# Nanobody edits against a bacterial DUF3859 protein

The target is a bacterial protein containing a DUF3859 domain, and the sequence used here may cover only one domain of it.

Target sequence: MAKKKPDVSMHSHGLYDGWDRESKDLPNLVKITTEIETALDVEFGYILRIRNARNSKITFRIEHPPFKGPGGGIAPPFVGELYVKTNDFRFFLGDTIWAPVEDKRGEWRLITWLDGEKVADKTLTMV

The site consists mostly of strands, with neighbouring loops at its edges. The binder is a 113-residue nanobody (VHH), numbered sequentially along its chain rather than by an antibody scheme.

Starting binder: QVQLVESGGGLVQPGRSLRLSCAASGYLLRDLTTAWYRQAPGKQRELVASIYVDGSTDYADSVKGRFTISRDNGKNTVYLQMNSLKPEDTAVYYCNVQGSGYWGQGTQVTVSS

Folding the sequences together gives this model.
């Protein structure tokens, strides 16, 4: 069986709606933008479409403004990994703004690798 | 894509303890920052505790000394041990992996006489 090459595209980026907690679906795009108004519960990020890559490893990093963790120290960059579940997979990377709101303003750089190859590197500005 | 399932909530009297669990599928929690948030009726969701990739922990002042976040990598589960519960701890508790964008239904904790 011949293997197809992985294909990654940015399906959307910007402002998304809130989660439907009764659904397994990803949030819906509200607006394609690189500038998003900072407010409580705003959801932002990007969705990648990843094809022909079942069982490949996603790793990610979010470089965020120097906001504080719950105890008051500066929170480190968000990092993580997961595996692609299907050969036509959608991956959301992003966050939802929480209180305090003001220290979330600034640049959020969202980076995704697939099996070590960078496949997305997008900066969104929370204004 | 990813699912987080919170469990362990319930109705308890003040001064009692509960342990919440956050079980993940699709993520390997050892390589992620996981946090517990809570939302009381009529209030904003607030960050309560974090456990970082290196295993270090951080807590909001309102729970420091009473709550302990921990991670069991073998079970791919993060816990919140809540001791000396007070009525003001009443809330729906959510776990969240930072960067996932996913929020489950949470687990209700009610502390009442």
């Amino acid at each position: 069986m011949a293997k197809k090459k992985p294909d990654v595209s940015m399906h959307s980026h910007g402002l998304y709606d809130g989660w439907d907690r009764e659904s397994k679906d990803l949030p819906n795009l509200v607006k394609i933008t690189t500038e998003i108004e900072t407010a409580l519960d705003v959801e932002f990020g990007y969705i990648l479409r990843i094809r022909n890559a079942r069982n490949s490893k996603i790793t990610f990093r979010i470089e965020h403004p120097p906001f504080k963790g719950p105890g008051g120290g500066i929170a480190p960059p968000f990092v993580g990994e997961l595996y692609v579940k299907t050969n036509d997979f959608r991956f959301f990377l992003g966050d939802t703004i929480w209180a305090p709101v003001e220290d979330k303003r600034g640049e959020w750089r969202l980076i995704t690798w697939l099996d070590g190859e960078k496949v997305a590197d997008k900066t969104l500005t929370m204004v | 894509q990813v699912q987080l399932v919170e469990s362990g909530g319930g109705l308890v009297q003040p001064g009692r303890s509960l342990r919440l669990s956050c079980a993940a599928s699709g993520y390997l929690l050892r390589d992620l920052t996981t946090a517990w948030y809570r939302q009381a009726p009529g209030k904003q969701r607030e960050l309560v505790a974090s456990i970082y990739v290196d295993g270090s922990t951080d807590y909001a002042d309102s729970v420091k000394g009473r709550f302990t976040i921990s991670r069991d990598n073998g079970k791919n589960t993060v816990y919140l041990q809540m001791n000396s519960l007070k009525p003001e701890d009443t809330a729906v508790y959510y776990c969240n992996v930072q960067g996932s964008g996913y929020w489950g239904q949470g687990t209700q904790v009610t502390v009442s006489s």

All structures and all effects of sequence changes are computed, not measured. Each trial edits the current lead, initially the starting binder, and is compared with it.

## CDR1 and CDR3 along the strands

Trial 1, L32→F + Q98→P, is predicted to weaken binding greatly. In the current lead, binder L32 rests on target F60 and G80, and binder Q98 on target F78. The variant has no reliable placement. Proline may distort the CDR3 backbone, but the two edits cannot be separated here.

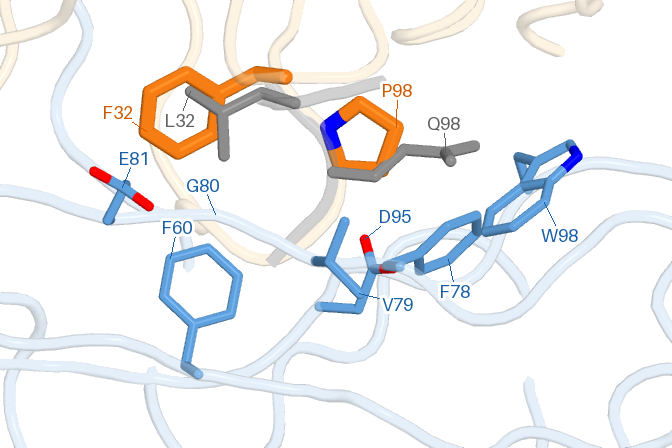
L32→F + Q98→P near target F60, F78 and G80, with old side chains gray, new ones orange and target residues blue. In every panel, a dashed line is a polar contact in that particular model; the text follows the consensus of the predictions, so the two can differ.

In trial 2, G101→F is predicted to be severely damaging. Binder G101 in CDR3 makes a backbone hydrogen bond to target W19, and with phenylalanine the model finds no convincing complex. The position probably lacks room for a ring, or needs a backbone shape that favors glycine.

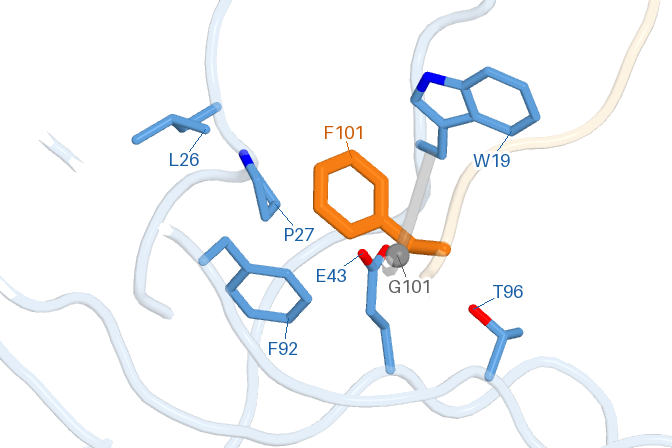
G101→F near target W19, E43 and F92.

Trial 3, D31→N + L32→F, is predicted to strengthen binding and becomes the current lead. In CDR1, D31 holds a negative charge close to target E81, whereas N31 keeps the contact without the charge. F32 retains target F60 and G80 and also reaches E81, though binder Q1 loses its hydrogen bond to the target F92 backbone. Reduced repulsion and broader packing could each contribute. Since F32 appears here too, proline becomes the likelier problem in trial 1.

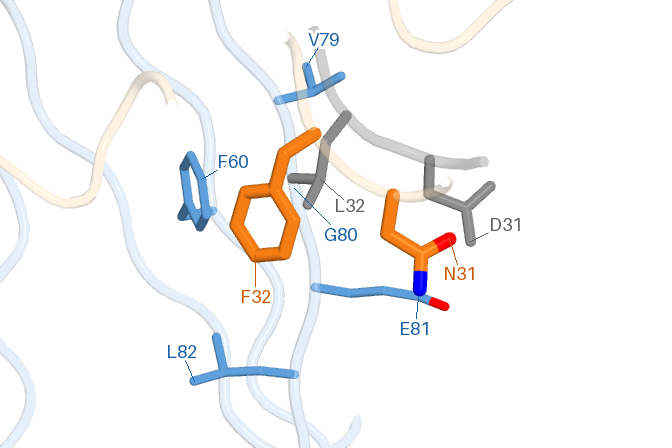
D31→N + L32→F near target F60, G80 and E81.

## CDR2 and the backbone contacts

Trial 4 combines Y52→M + G101→R and is predicted to weaken binding sharply. Binder Y52 in CDR2 lies against target P76, while G101 grazes target W19, E43 and the stretch around G94. The variant cannot be placed with confidence. Crowding at 101 would agree with trial 2, but losing the tyrosine ring may also matter.

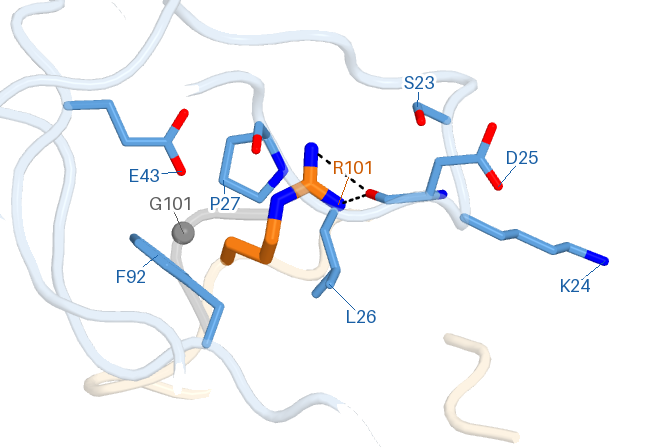
G101→R near target L26, E43 and F92.

For trial 5, Y59→N + G99→K, the predicted effect is heavily damaging. Both binder positions make backbone-to-backbone hydrogen bonds, Y59 with target G71 and G99 with target G94, and no dependable complex emerges after the edits. Such bonds need the chains to lie close, so a lysine at 99 could hold them apart, although its effect is not isolated.

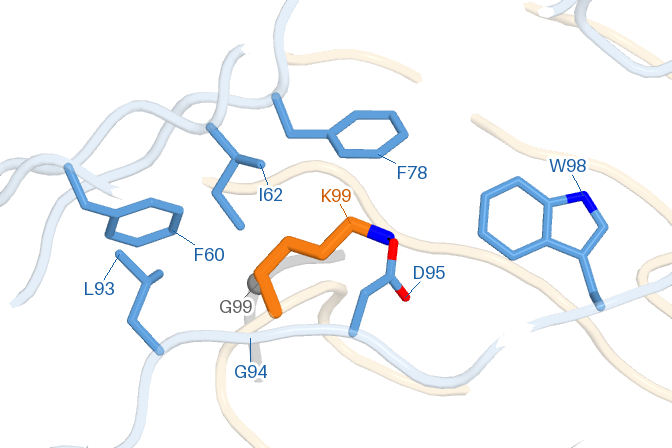
G99→K near target F60, G94 and D95.

Trial 6, D58→H, is predicted to be advantageous and is carried forward. Binder D58 touches target P70 and G71 and hydrogen-bonds to the G71 backbone. H58 instead lies along target K68, G69 and P70 and bonds to the G69 backbone. Histidine's flat, polar ring plausibly suits this exposed backbone because it can pack and hydrogen-bond at once. Elsewhere, binder F32 reaches target L82, binder T33 meets target F78, and binder R45 forms a salt bridge with target D41, while binder L47 and S50 leave P70.

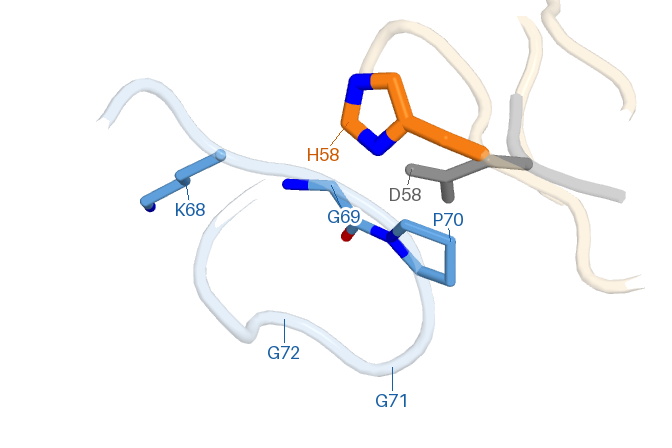
D58→H near target K68, G69, P70 and G71.

## Around target F78 and P70

T33→D, in trial 7, is predicted to weaken binding substantially. Binder T33 in CDR1 sits against target F78, and the aspartate variant has no trustworthy position on the target. Trading threonine's methyl group for a carboxylate probably places an unpartnered charge against a nonpolar ring.

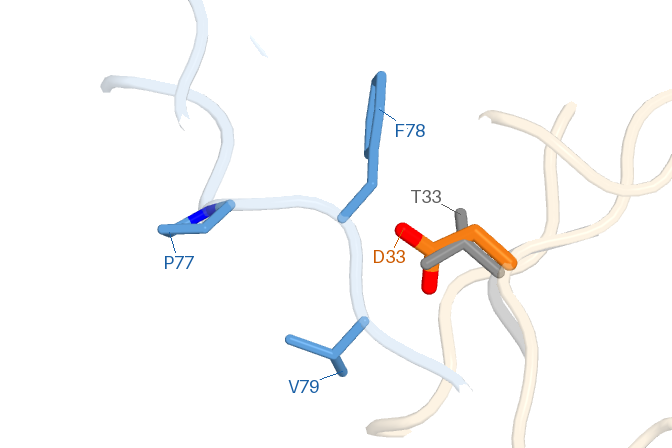
T33→D near target P77, F78 and V79.

In trial 8, T57→D + H58→Q is predicted to be very damaging. Binder T57 only brushes target P70 and G71, and D57 makes no lasting contact. Q58 keeps P70 but gives up K68, G69 and the backbone hydrogen bond. The T33 contact and R45 salt bridge gained in trial 6 also disappear. This suggests that a flexible amide cannot replace the histidine ring, though D57 may share responsibility.

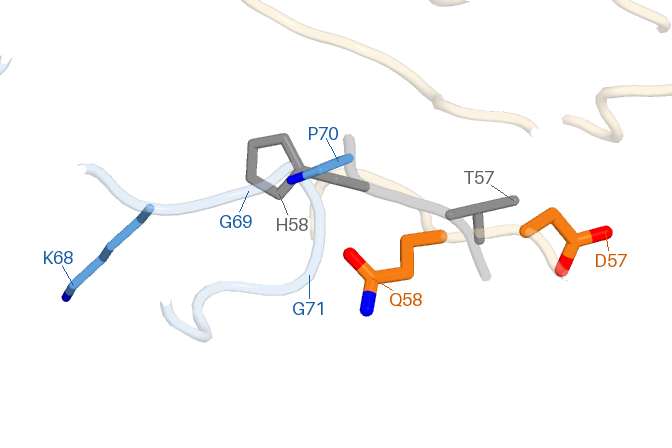
T57→D + H58→Q near target K68, G69 and P70.

Trial 9, Q98→I + G99→W, brings a large predicted loss of binding. These CDR3 positions supply packing on target F78 and the backbone bond to target G94, and the edited binder settles into no clear arrangement. Tryptophan may obstruct close backbone pairing, and isoleucine removes a polar side chain near target D95. Either could account for the loss.

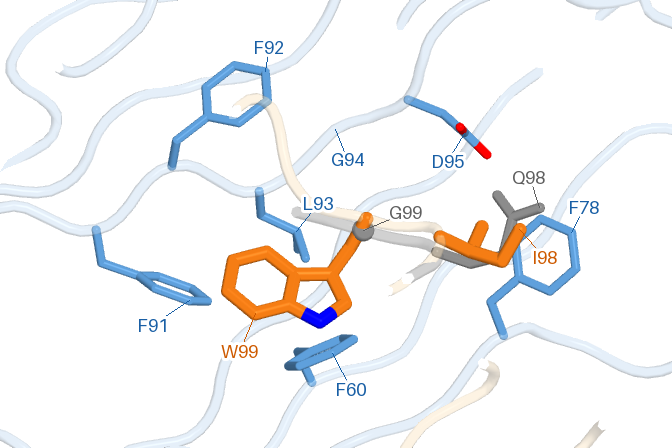
Q98→I + G99→W near target F78, G94 and D95.

## The interface rim and its aromatic contacts

Trial 10, T34→V + S100→T, is predicted to be tolerated, leaving the current lead unchanged. Binder position 34 in CDR1 has no persistent target contact with either residue. In CDR3, S100 skims target F92 and G94, while T100 rests on target F60. Binder Y27 also reaches target K85, and binder Q98 hydrogen-bonds to target D95, yet these additions bring no clear predicted benefit.

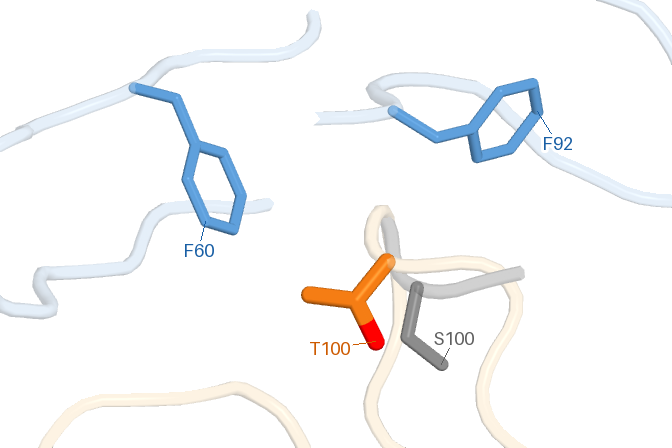
S100→T near target F60 and F92.

With Y52→K in trial 11, binding is predicted to weaken drastically. Binder Y52 now spans target P70, P76 and F78, and the lysine variant yields no reliable complex. Aromatic rings pack well against proline and phenylalanine, so a narrow, charged chain is probably a poor substitute.

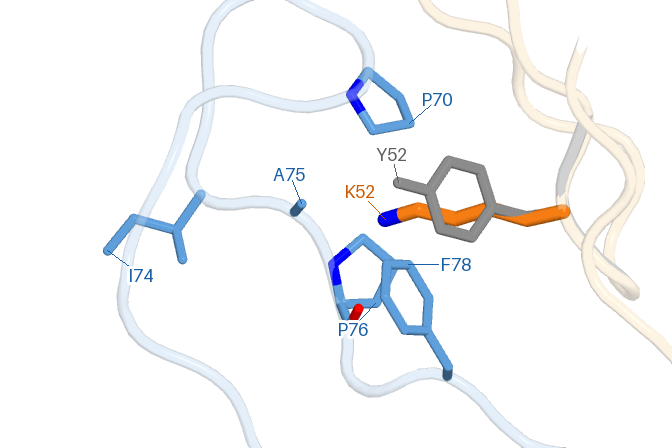
Y52→K laid onto the earlier design's pose, near target P70, P76 and F78.

Trial 12, L28→S + Q98→K, is predicted to strengthen binding, and both edits enter the current lead. Binder position 28 in CDR1 has no stable target contact before or after. Binder K98 keeps the glutamine's contact with target F78, adds packing on target W98 and forms a salt bridge with target D95. Lysine can lay its hydrocarbon stem against rings while its tip meets an acid. That is the likelier source of the gain, although the edits are not tested separately.

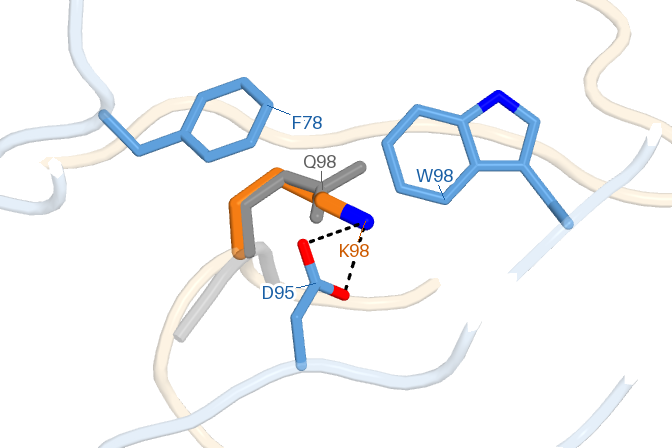
Q98→K near target F78, D95 and W98.

## The proline-rich stretch and CDR1

Trial 13 pairs Y52→M + H58→Y and is predicted to be strongly damaging. Binder M52 keeps target P70 and P76 but loses F78. Binder Y58 covers target K68, G69 and P70 as histidine does, but lacks the G69 hydrogen bond. Farther away, binder Y102 leaves target W19, and binder W103 loses its bond to target T96. Neither replacement reproduces all the old contacts, and both may contribute.

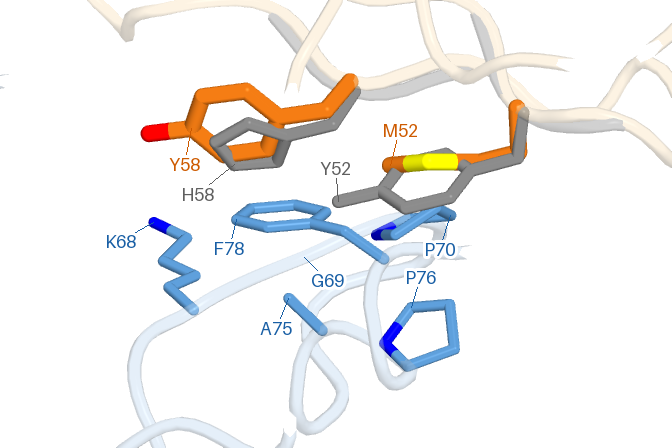
Y52→M + H58→Y near target G69, P70, P76 and F78.

In trial 14, Y27→W + T33→R is predicted to weaken binding severely. Binder Y27 leans on target L82, and binder T33 on target F78, but the variant cannot be positioned reliably. Both edits add bulk to CDR1. As in trial 7, a charge beside F78 may be unfavorable, though tryptophan could also crowd its surroundings.

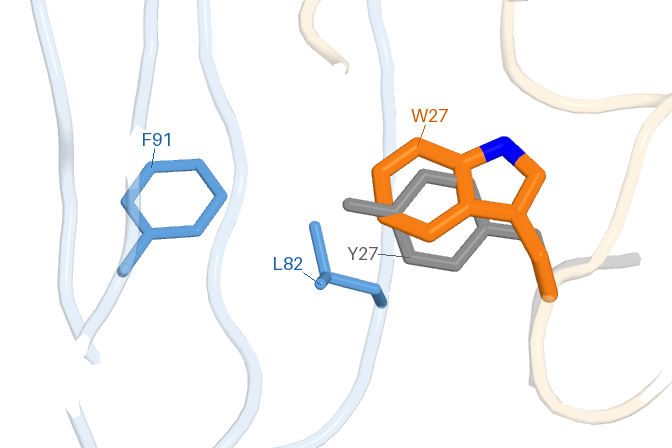
Y27→W laid onto the earlier design's pose, near target L82 and F91.

## CDR2 and CDR3 polar contacts

Trial 15, H58→D + S100→T, is predicted to do major damage. Binder D58 returns to target P70 and G71, bonding to the G71 backbone and giving up K68 and G69. Binder Y59 regains its backbone bond to G71, but Y52 leaves P70. T100, like serine, only grazes target W19, F92 and G94. Given trials 6 and 10, losing histidine is the more probable cause.

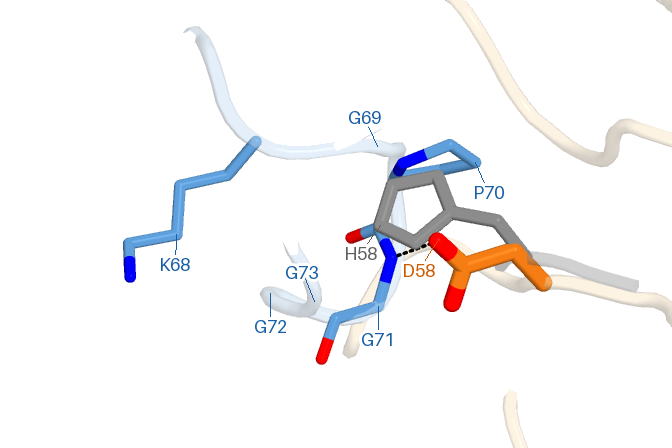
H58→D near target K68, G69, P70 and G71.

Trial 16, S100→T alone, is predicted to be roughly neutral and is not kept. Binder T100 lightly touches target F92 and G94 and no longer brushes W19. Binder W103 gains packing on target W19 but loses its hydrogen bond to target T96. The extra methyl group seems to matter little, which points to H58→D as the damaging edit in trial 15.

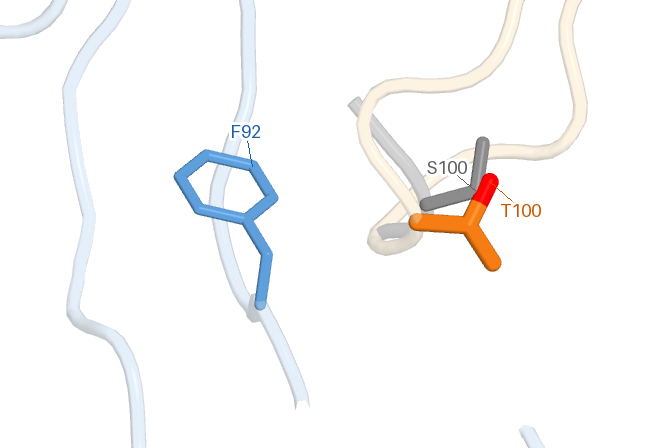
S100→T near target F92.

For K98→V in trial 17, the prediction is much weaker binding. Binder K98 contacts target F78, W98 and D95, and with valine the model finds no credible complex. Valine cannot form the salt bridge and is probably too short to reach both rings. The proline and isoleucine variants, which also lack a long, polar-tipped chain here, fit this reading.

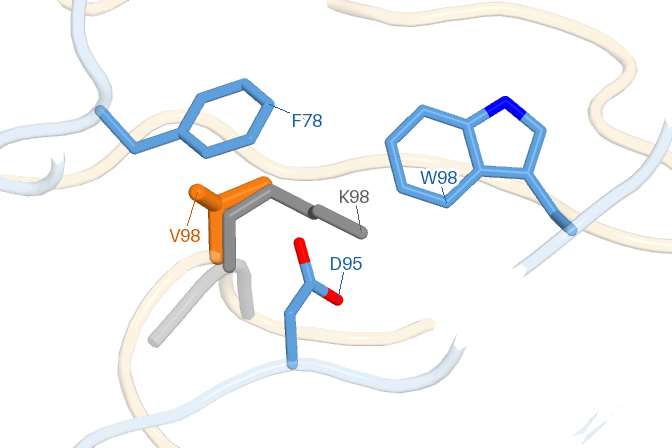
K98→V laid onto the earlier design's pose, near target F78, D95 and W98.

## The assembled interface

The best design is the one from trial 12, carrying L28→S + D31→N + L32→F + D58→H + Q98→K. Its modelled interface is confident, and it is predicted to bind far better than the starting binder.

Final binder: QVQLVESGGGLVQPGRSLRLSCAASGYSLRNFTTAWYRQAPGKQRELVASIYVDGSTHYADSVKGRFTISRDNGKNTVYLQMNSLKPEDTAVYYCNVKGSGYWGQGTQVTVSS

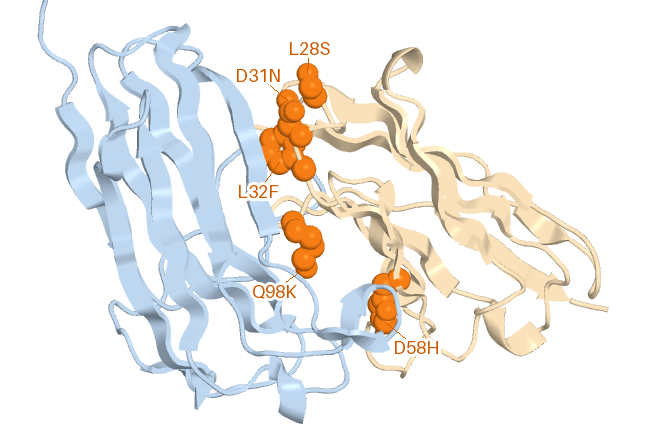
The whole final complex, with the target pale blue, the binder pale orange and side chains that differ from the start as orange spheres.

## What the target wants from a binder

The predictions favor a binder that surrounds target F78 with a small uncharged residue at 33, a tyrosine at 52 and a lysine at 98 that also reaches target D95 and W98. At binder 58 they favor histidine, which lies along target K68 to P70 and hydrogen-bonds to the G69 backbone. Neutral N31 and aromatic F32 are favored as a pair over target F60 and G80 to L82.

Glycine is the safest choice at binder 99 and 101, where the chains approach closely, although only 101 is tested alone. Binder 100 accepts serine or threonine. The predictions argue against bulk at those glycines, charge at 33 or 52, a short nonpolar side chain at 98, and replacing histidine at 58.